Editing a nanobody against the putative mRNA interferase YoeB

Target, YoeB from Bacteroidota: MGKYSVELVGTSKEDLQKIHKSGNKAIIKKIEALFLELSEHPQTGTGKPERLKNLPDMWSRRLDKKNRLLYTISEDLVVVYVVSLQGHYDDK

Starting binder, a 118-residue nanobody: QVQLVESGGGLVQAGGSLRLSCVVSGSISGLYTMGWYRQAPGKQRELVAAIYSLGITFYVDSVKGRFTISKDNAKKTVYLQMNSLKPEDTADYFCNLLDSSDPGSDVWGQGTQVTVSS

Co-folded model of the target and the binder:
């Protein structure tokens, strides 16, 4: 267990349900590995961690070609908030 | 090889409770995700709940607030506590394991029947 707690917020719980319902095992295994990385070193690791230009303080990790994990890091609370897992972060 | 054995199913009246267990045996070399699924006769298998190695859980809406998934890593066992059972919860319940370190991992148990009478 790493330094940061990892909490699901935003649409992330609904997104996880859809991923498990679809049976996409590769994404599920990737998410499992990413949750550990986020708890230990949220700014580095697999899935090309990068900050989003259009969403202040939002970070991204790739799950596959189409889907991304979006998260924020609170250093004050020592928490990583996982916001979305489906790669749709366009607020229209 | 990894094997899963479910237990704890049975016949119960509506409003009752059951606790399902899923014991994991064999070699597991990494982080693993476990889930409970259910299948009623003539229906597709559907997700009920899942738990990640960090203890992150989620539930489908139909069981939220009534079912609790938990994990005992020392015993290599995953539980599903089912409270306030309804006839609609009647199904074969299966546990599933995905080992994140094994690309081919997708392990299922044989299932345990839950029957909720009105």
């Amino acid at each position: 267990m790493g330094k940061y707690s990892v909490e699901l917020v935003g649409t992330s719980k609904e997104d996880l349900q859809k991923i498990h319902k679809s049976g996409n095992k590769a994404i599920i295994k990737k998410i499992e590995a990413l949750f550990l990385e986020l708890s230990e070193h949220p700014q580095t690791g697999t899935g090309k961690p990068e900050r989003l230009k259009n969403l202040p303080d939002m970070w991204s990790r790739r799950l596959d070609k189409k889907n991304r994990l979006l998260y924020t890091i609170s250093e004050d609370l020592v928490v990583v908030y996982v916001v979305s897992l489906q790669g749709h972060y366009d607020d229209k | 090889q990894v094997q899963l054995v479910e237990s704890g199913g049975g016949l119960v009246q509506a409003g009752g409770s059951l606790r399902l267990s899923c014991v994991v045996s064999g070699s597991i070399s990494g982080l693993y995700t476990m889930g409970w699924y259910r299948q009623a006769p003539g229906k597709q298998r559907e997700l009920v709940a899942a738990i990640y190695s960090l203890g992150i859980t989620f539930y489908v809406d139909s069981v939220k607030g009534r079912f609790t998934i938990s994990k005992d890593n020392a015993k290599k066992t995953v539980y599903l506590q089912m409270n306030s059972l309804k006839p609609e919860d009647t199904a074969d319940y299966f546990c599933n394991l995905l080992d994140s370190s094994d690309p081919g991992s997708d392990v299922w148990g044989q299932g345990t029947q839950v029957t909720v009478s009105s």

The site was a mostly helical face of YoeB, with strand residues V6 and L8 alongside. Target L16, I28, I31, F35 and L36 offered hydrophobic surface, while target Q17, H20, K25, K29 and E32 offered polar or charged groups. The binder's CDR2 covered much of the hydrophobic part, CDR1 lay by target E32, CDR3 reached target K25 and K29, and framework L47 rested against target Q17 and H20.

Numbering runs sequentially along each chain and follows no antibody scheme. All structures and binding outcomes here were computed, not measured. Each mutant was made from the best design so far, called the incumbent, and compared with it.

1. Y32→I in CDR1 was paired with S100→H in CDR3. Of the incumbent and this mutant, the better predicted binder was the incumbent, by far. Binder position 32 only grazed target E32 with either side chain. Binder S100 had lain against target K29 and E32, whereas the larger histidine met K29 and A33, and binder Y52 lost contact with target I28. The ring may have been too bulky for the serine's place, but the pairing left the cause uncertain. Neither edit was kept.

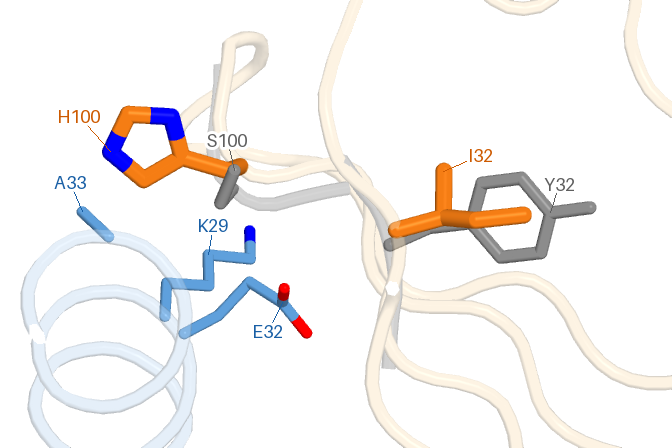
Y32→I and S100→H near target K29, E32 and A33, with old side chains gray, new ones orange and target residues blue. Only one of the repeated predictions is pictured each time, with dashes for its possible hydrogen bonds; the text follows the consensus of the predictions, so the two can differ.

2. The binder bearing T33→V, in CDR1, was predicted to engage the target about as tightly as the incumbent, which stayed. Valine resembles threonine with a methyl in place of the hydroxyl. It kept the contact with target I28 and exchanged a hydrogen bond to target E32 for packing, while the backbone of binder Y59 lost its bond to target Q17. The hydroxyl therefore seemed dispensable.

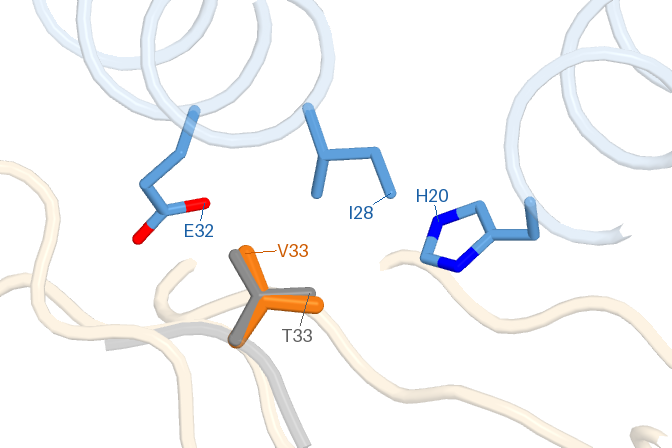
T33→V with target H20, I28 and E32.

3. Y52→W with L54→S, both in CDR2, gave a far worse predicted binder and was discarded. Binder Y52 had nestled among target L16, I28, I31, E32 and F35 and hydrogen-bonded to target H20, while binder L54 had covered target F35 and L36. The mutant could not be placed reliably, so its contacts were unknown. Tryptophan is larger than tyrosine and lacks its hydroxyl, and serine gives up leucine's hydrophobic surface, so either edit could have done the harm.

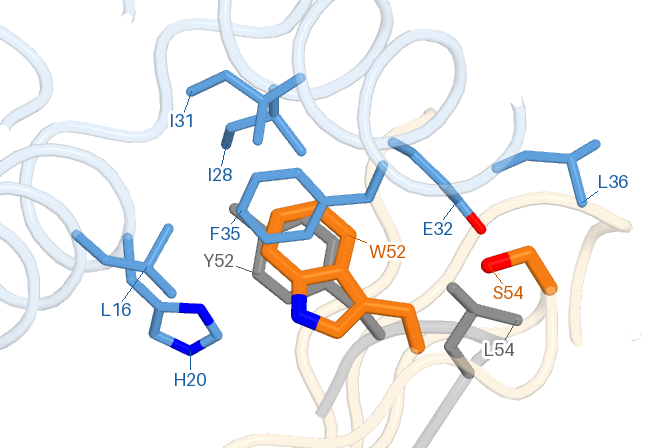
Y52→W and L54→S with target L16, H20, I28, I31, E32, F35 and L36.

4. Under T33→E in CDR1 and Y59→Q in CDR2, the modelled interface became weaker, and the incumbent stood. The new glutamate touched target H20 and I28 but lacked the threonine's hydrogen bond to target E32, whose like charge may have repelled it. Binder Q59 merely brushed target Q17, where the tyrosine's backbone had made a hydrogen bond. The two effects could not be separated.

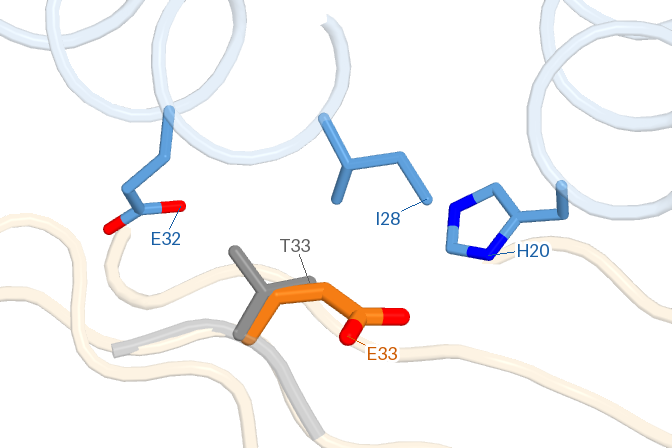
T33→E with target H20, I28 and E32.

5. With L31→I and Y32→L in CDR1, predicted binding deteriorated versus the incumbent, and both were dropped. Local contacts did not explain this, since binder position 31 still lay against target E32 and L36, and binder position 32 still hardly reached target E32. Elsewhere, binder Y52, Y59 and S100 lost their respective interactions with target I28, Q17 and K29, suggesting that the edits had altered how the nanobody sat.

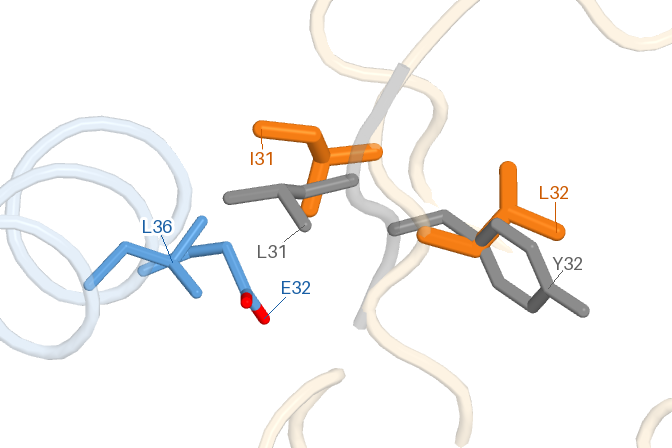
L31→I and Y32→L beside target E32 and L36.

6. Y32→F in CDR1 came with D99→N in CDR3. Between this mutant and the incumbent, the prediction favored the incumbent, which remained. The edits removed a hydroxyl and a charge from residues that, before and after, only skimmed target E32 and K29 respectively. Binder T33 and Y52 both lost contact with target I28, so the cost may have been indirect, through loop shape.

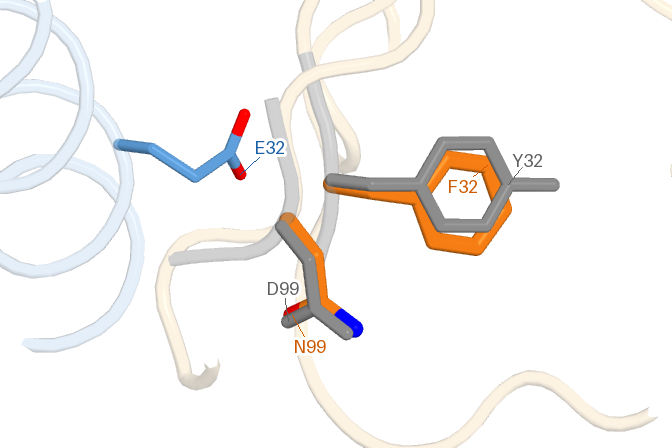
Y32→F and D99→N with target E32.

7. The binder bearing Y32→N in CDR1 and L54→H in CDR2 was expected to engage the target far less tightly than the incumbent, and was set aside. No dependable binding arrangement emerged. Replacing the leucine that had covered target F35 and L36 with a polar ring was a plausible cause, although losing the aromatic side chain at binder position 32 could also have contributed.

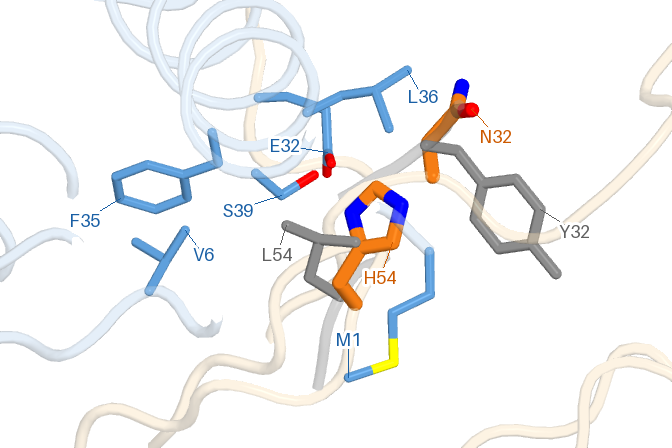
Y32→N and L54→H, with the mutant laid onto the incumbent's pose, near target M1, V6, E32, F35, L36 and S39.

8. S100→A, alone in CDR3, gave a better predicted binder, which became the incumbent. Alanine lay against target K29 and E32 just as serine had, so no new contact accounted for the gain. Burying a hydroxyl without a good partner costs energy, and a plain methyl may have better suited the aliphatic stems of those charged side chains.

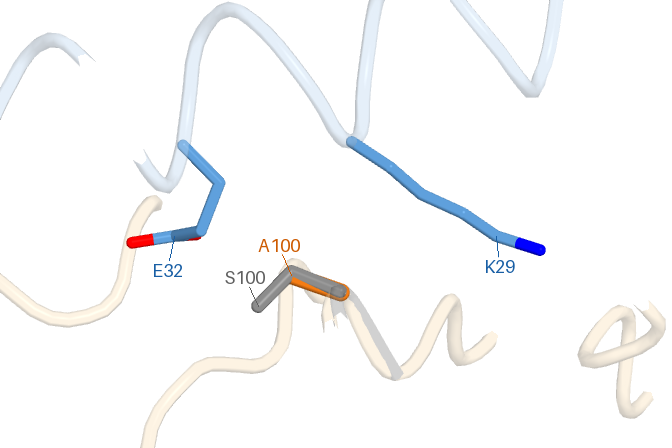
S100→A beside target K29 and E32.

9. Under L54→Y in CDR2, the computed interface became far weaker, so leucine was retained. In the incumbent it touched target M1, F35 and L36, whereas the mutant had no trustworthy placement. A long, flat ring with a polar tip probably fitted that hydrophobic patch less well than a branched aliphatic chain.

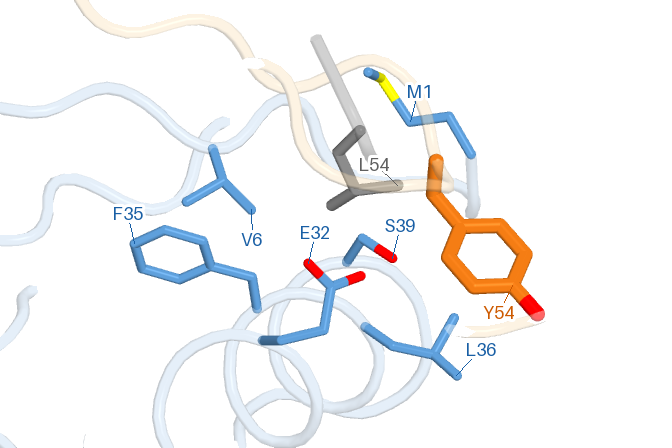
L54→Y with target M1, V6, E32, F35, L36 and S39.

10. With L54→F, predicted binding deteriorated sharply versus the incumbent, and leucine again stayed. Phenylalanine reached the same target residues, M1, F35 and L36, while binder Y52 lost contact with target I28. Since this ring has no hydroxyl, polarity alone could not explain the results at this CDR2 position. Leucine's size and shape seemed to matter as well as its hydrophobicity.

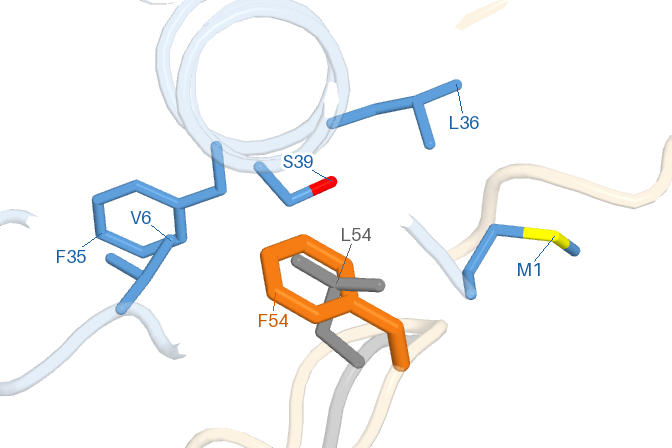
L54→F with target M1, V6, F35, L36 and S39.

11. G30→N and L31→S were made together in CDR1. Of the two designs, the better predicted binder was the mutant, and both edits were carried forward. Binder N30 lightly touched target E32 and L36, where glycine had made no lasting contact. Binder S31 traded leucine's packing against those residues for a hydrogen bond to target E32. The backbone of binder Y32 also bonded to that glutamate, and binder L54 reached target S39. In exchange, binder T33 lost its bond to target E32, and both it and binder Y52 left target I28. The loop appeared to have regrouped favorably around the carboxylate, though neither edit could be credited alone.

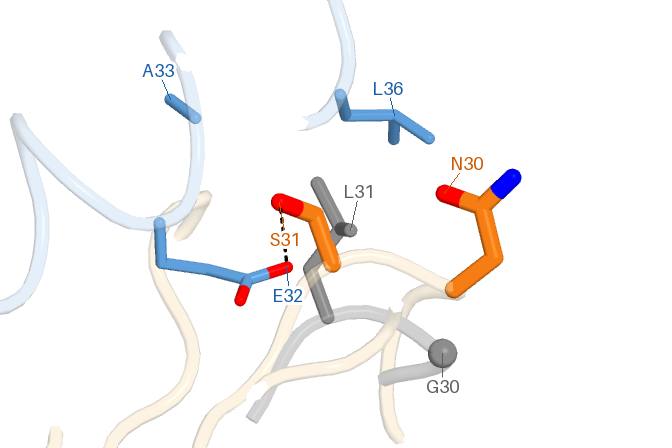
G30→N and L31→S with target E32, A33 and L36.

12. The binder bearing L98→E and S105→F, both in CDR3, was predicted to hold the target less tightly than the incumbent, and was not kept. Binder E98 still touched target K25 and K29 and formed a salt bridge to K25, but gave up leucine's contact with target I28. Binder F105 preserved the backbone bond to target K29. Binder Y52 regained target I28, while binder I56, F58 and D106 lost packing against target V6, L16 and K25 respectively. The new charge pair apparently did not repay these losses.

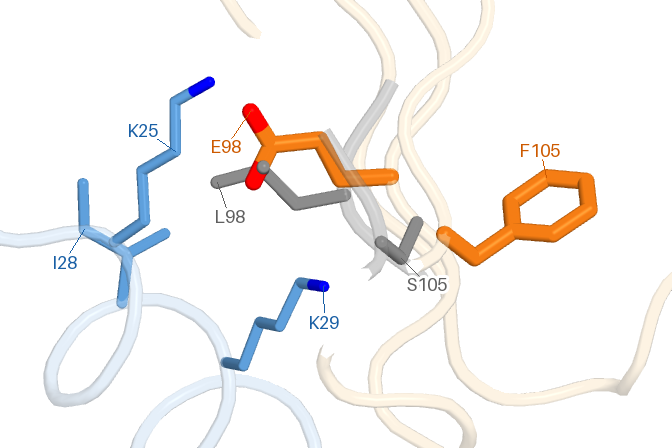
L98→E and S105→F with target K25, I28 and K29.

13. Y32→F in CDR1 with A100→K in CDR3 gave a worse predicted binder, leaving the incumbent in place. Phenylalanine kept the backbone bond to target E32. Lysine only grazed target K29, where alanine had fitted against both K29 and E32. Binder S31 also lost its bond to target E32, and binder L54 withdrew from target V6 and S39. A long, positive side chain beside target K29 was a likely culprit, though it was not tested alone.

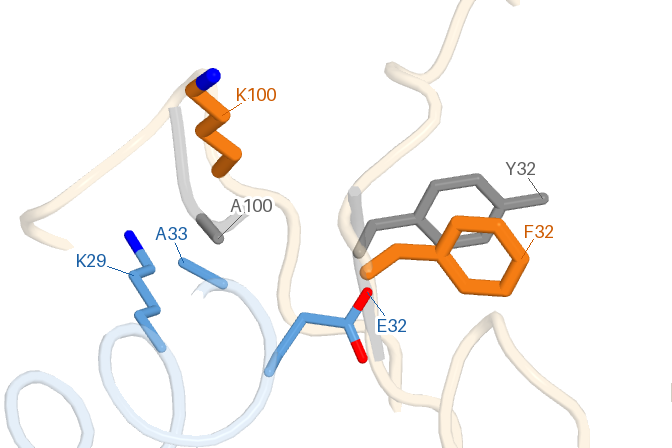
Y32→F and A100→K with target K29, E32 and A33.

14. Under T33→V in CDR1 and F58→L in CDR2, the modelled interface became stronger, and this mutant took over as incumbent. Binder T33 had by now only packed against target E32, and valine kept that contact while adding target I28. Binder L58 met target L16, Q17 and H20 as phenylalanine had, and binder Y52 lost target I31. Leucine may have fitted the helix better, or valine may have helped once the threonine's hydrogen bond was gone. The earlier neutral result for T33→V came with a different CDR1 and could not settle the matter.

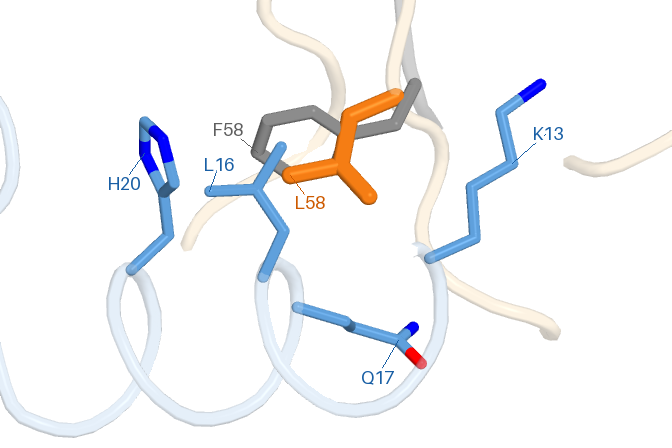
F58→L with target K13, L16, Q17 and H20.

15. With Y52→W and S53→K in CDR2, predicted binding fell far below the incumbent's, and both were rejected. Binder Y52 had contacted target L16, H20, E32 and F35, with a hydrogen bond to H20, and binder S53 had bonded to target E32 through backbone and side chain. The mutant's position was too uncertain to read contacts from. Lysine might have attracted the glutamate, but enlarging both residues probably disrupted a close fit.

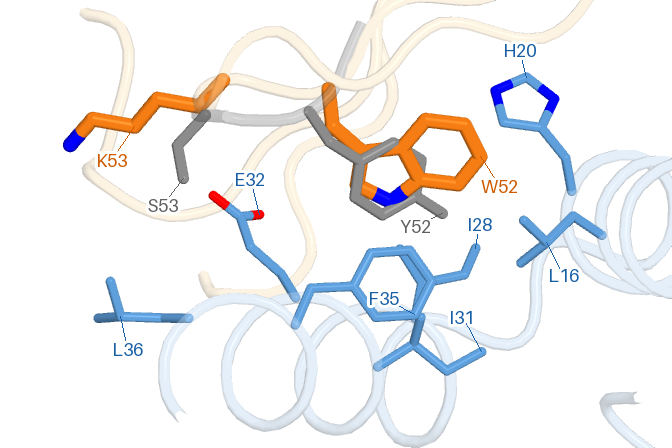
Y52→W and S53→K with target L16, H20, I28, I31, E32, F35 and L36.

16. S31→N in CDR1 was combined with A100→F in CDR3. Of the incumbent and this mutant, the incumbent was much the better predicted binder, and it stayed. Binder N31 leaned on target L36 instead of hydrogen-bonding to target E32. Binder F100 added target I28 to alanine's contacts with K29 and E32, but the backbone of binder D102 lost its bond to target K29. The extra hydrophobic contact seemed a poor exchange for the hydrogen bonds.

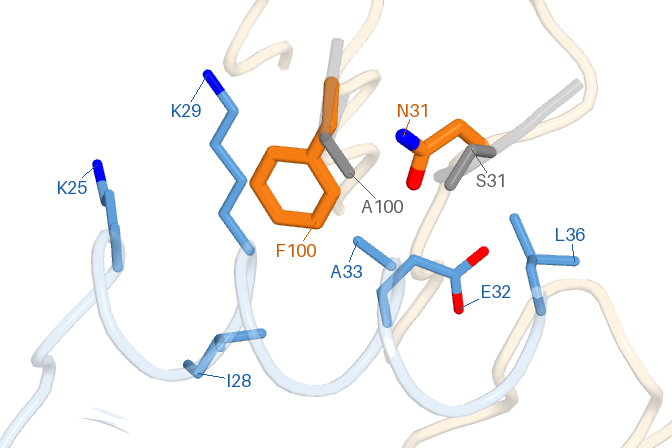
S31→N and A100→F with target K25, I28, K29, E32, A33 and L36.

17. The binder bearing S53→H in CDR2 and S105→Q in CDR3 was computed to engage the target less tightly than the incumbent, and was dropped. Histidine kept the backbone bond to target E32 and touched target L36, but lost serine's side-chain bond to the glutamate. Binder Q105 only brushed target K25, giving up the backbone bond to target K29. That lysine also swapped a backbone partner, binder P103 for G104. Disturbing either polar network could have explained the loss.

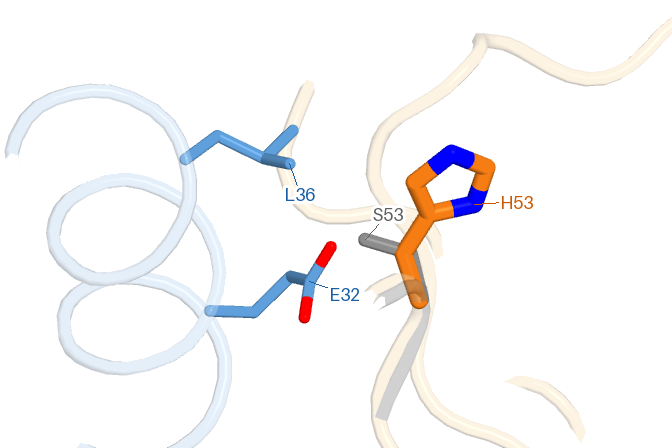
S53→H beside target E32 and L36.

The best design overall was mutant 14, which carried G30→N, L31→S, T33→V, F58→L and S100→A. It was predicted to bind far better than the starting design, with a confidently modelled interface.

Final binder: QVQLVESGGGLVQAGGSLRLSCVVSGSISNSYVMGWYRQAPGKQRELVAAIYSLGITLYVDSVKGRFTISKDNAKKTVYLQMNSLKPEDTADYFCNLLDASDPGSDVWGQGTQVTVSS

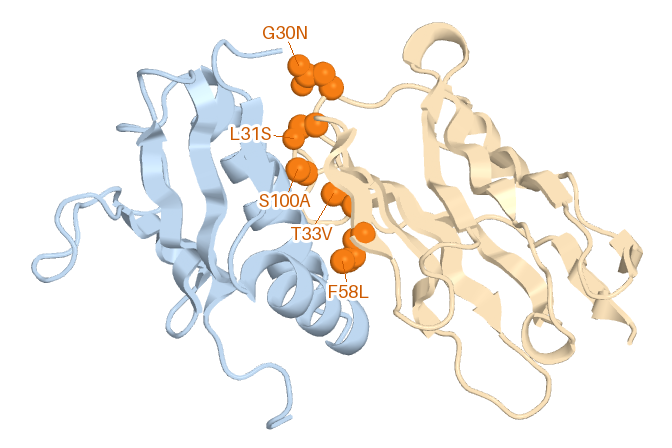
The whole final complex, with the target pale blue, the binder pale orange and side chains that differ from the start as orange spheres.

The predictions favored a binder whose CDR2 fitted the target's hydrophobic surface closely. That meant tyrosine at binder position 52, against target L16 and F35 and bonded to H20, and leucine at binder position 54, against target V6, F35, L36 and S39. Binder I56, never edited, covered target V6 and L8. Binder V33 and L58, favored as a pair, placed aliphatic side chains on target I28 and L16.

At the charged part of the site, the predictions favored small side chains and backbone hydrogen bonds. Binder S31, S53 and the backbone of Y32 held target E32, with S31 having arrived alongside N30. The backbones of binder D102, P103 and S105 held target K29, with binder L98 and a small, nonpolar A100 packed beside it.

The clearest thing to avoid was an aromatic ring at binder position 54. The predictions also went against mutants with polar residues there, tryptophan at binder position 52, bulky residues at 53 or 100, glutamate at 33 or 98, or any tested replacement of binder Y32, although those cautions rested on paired edits.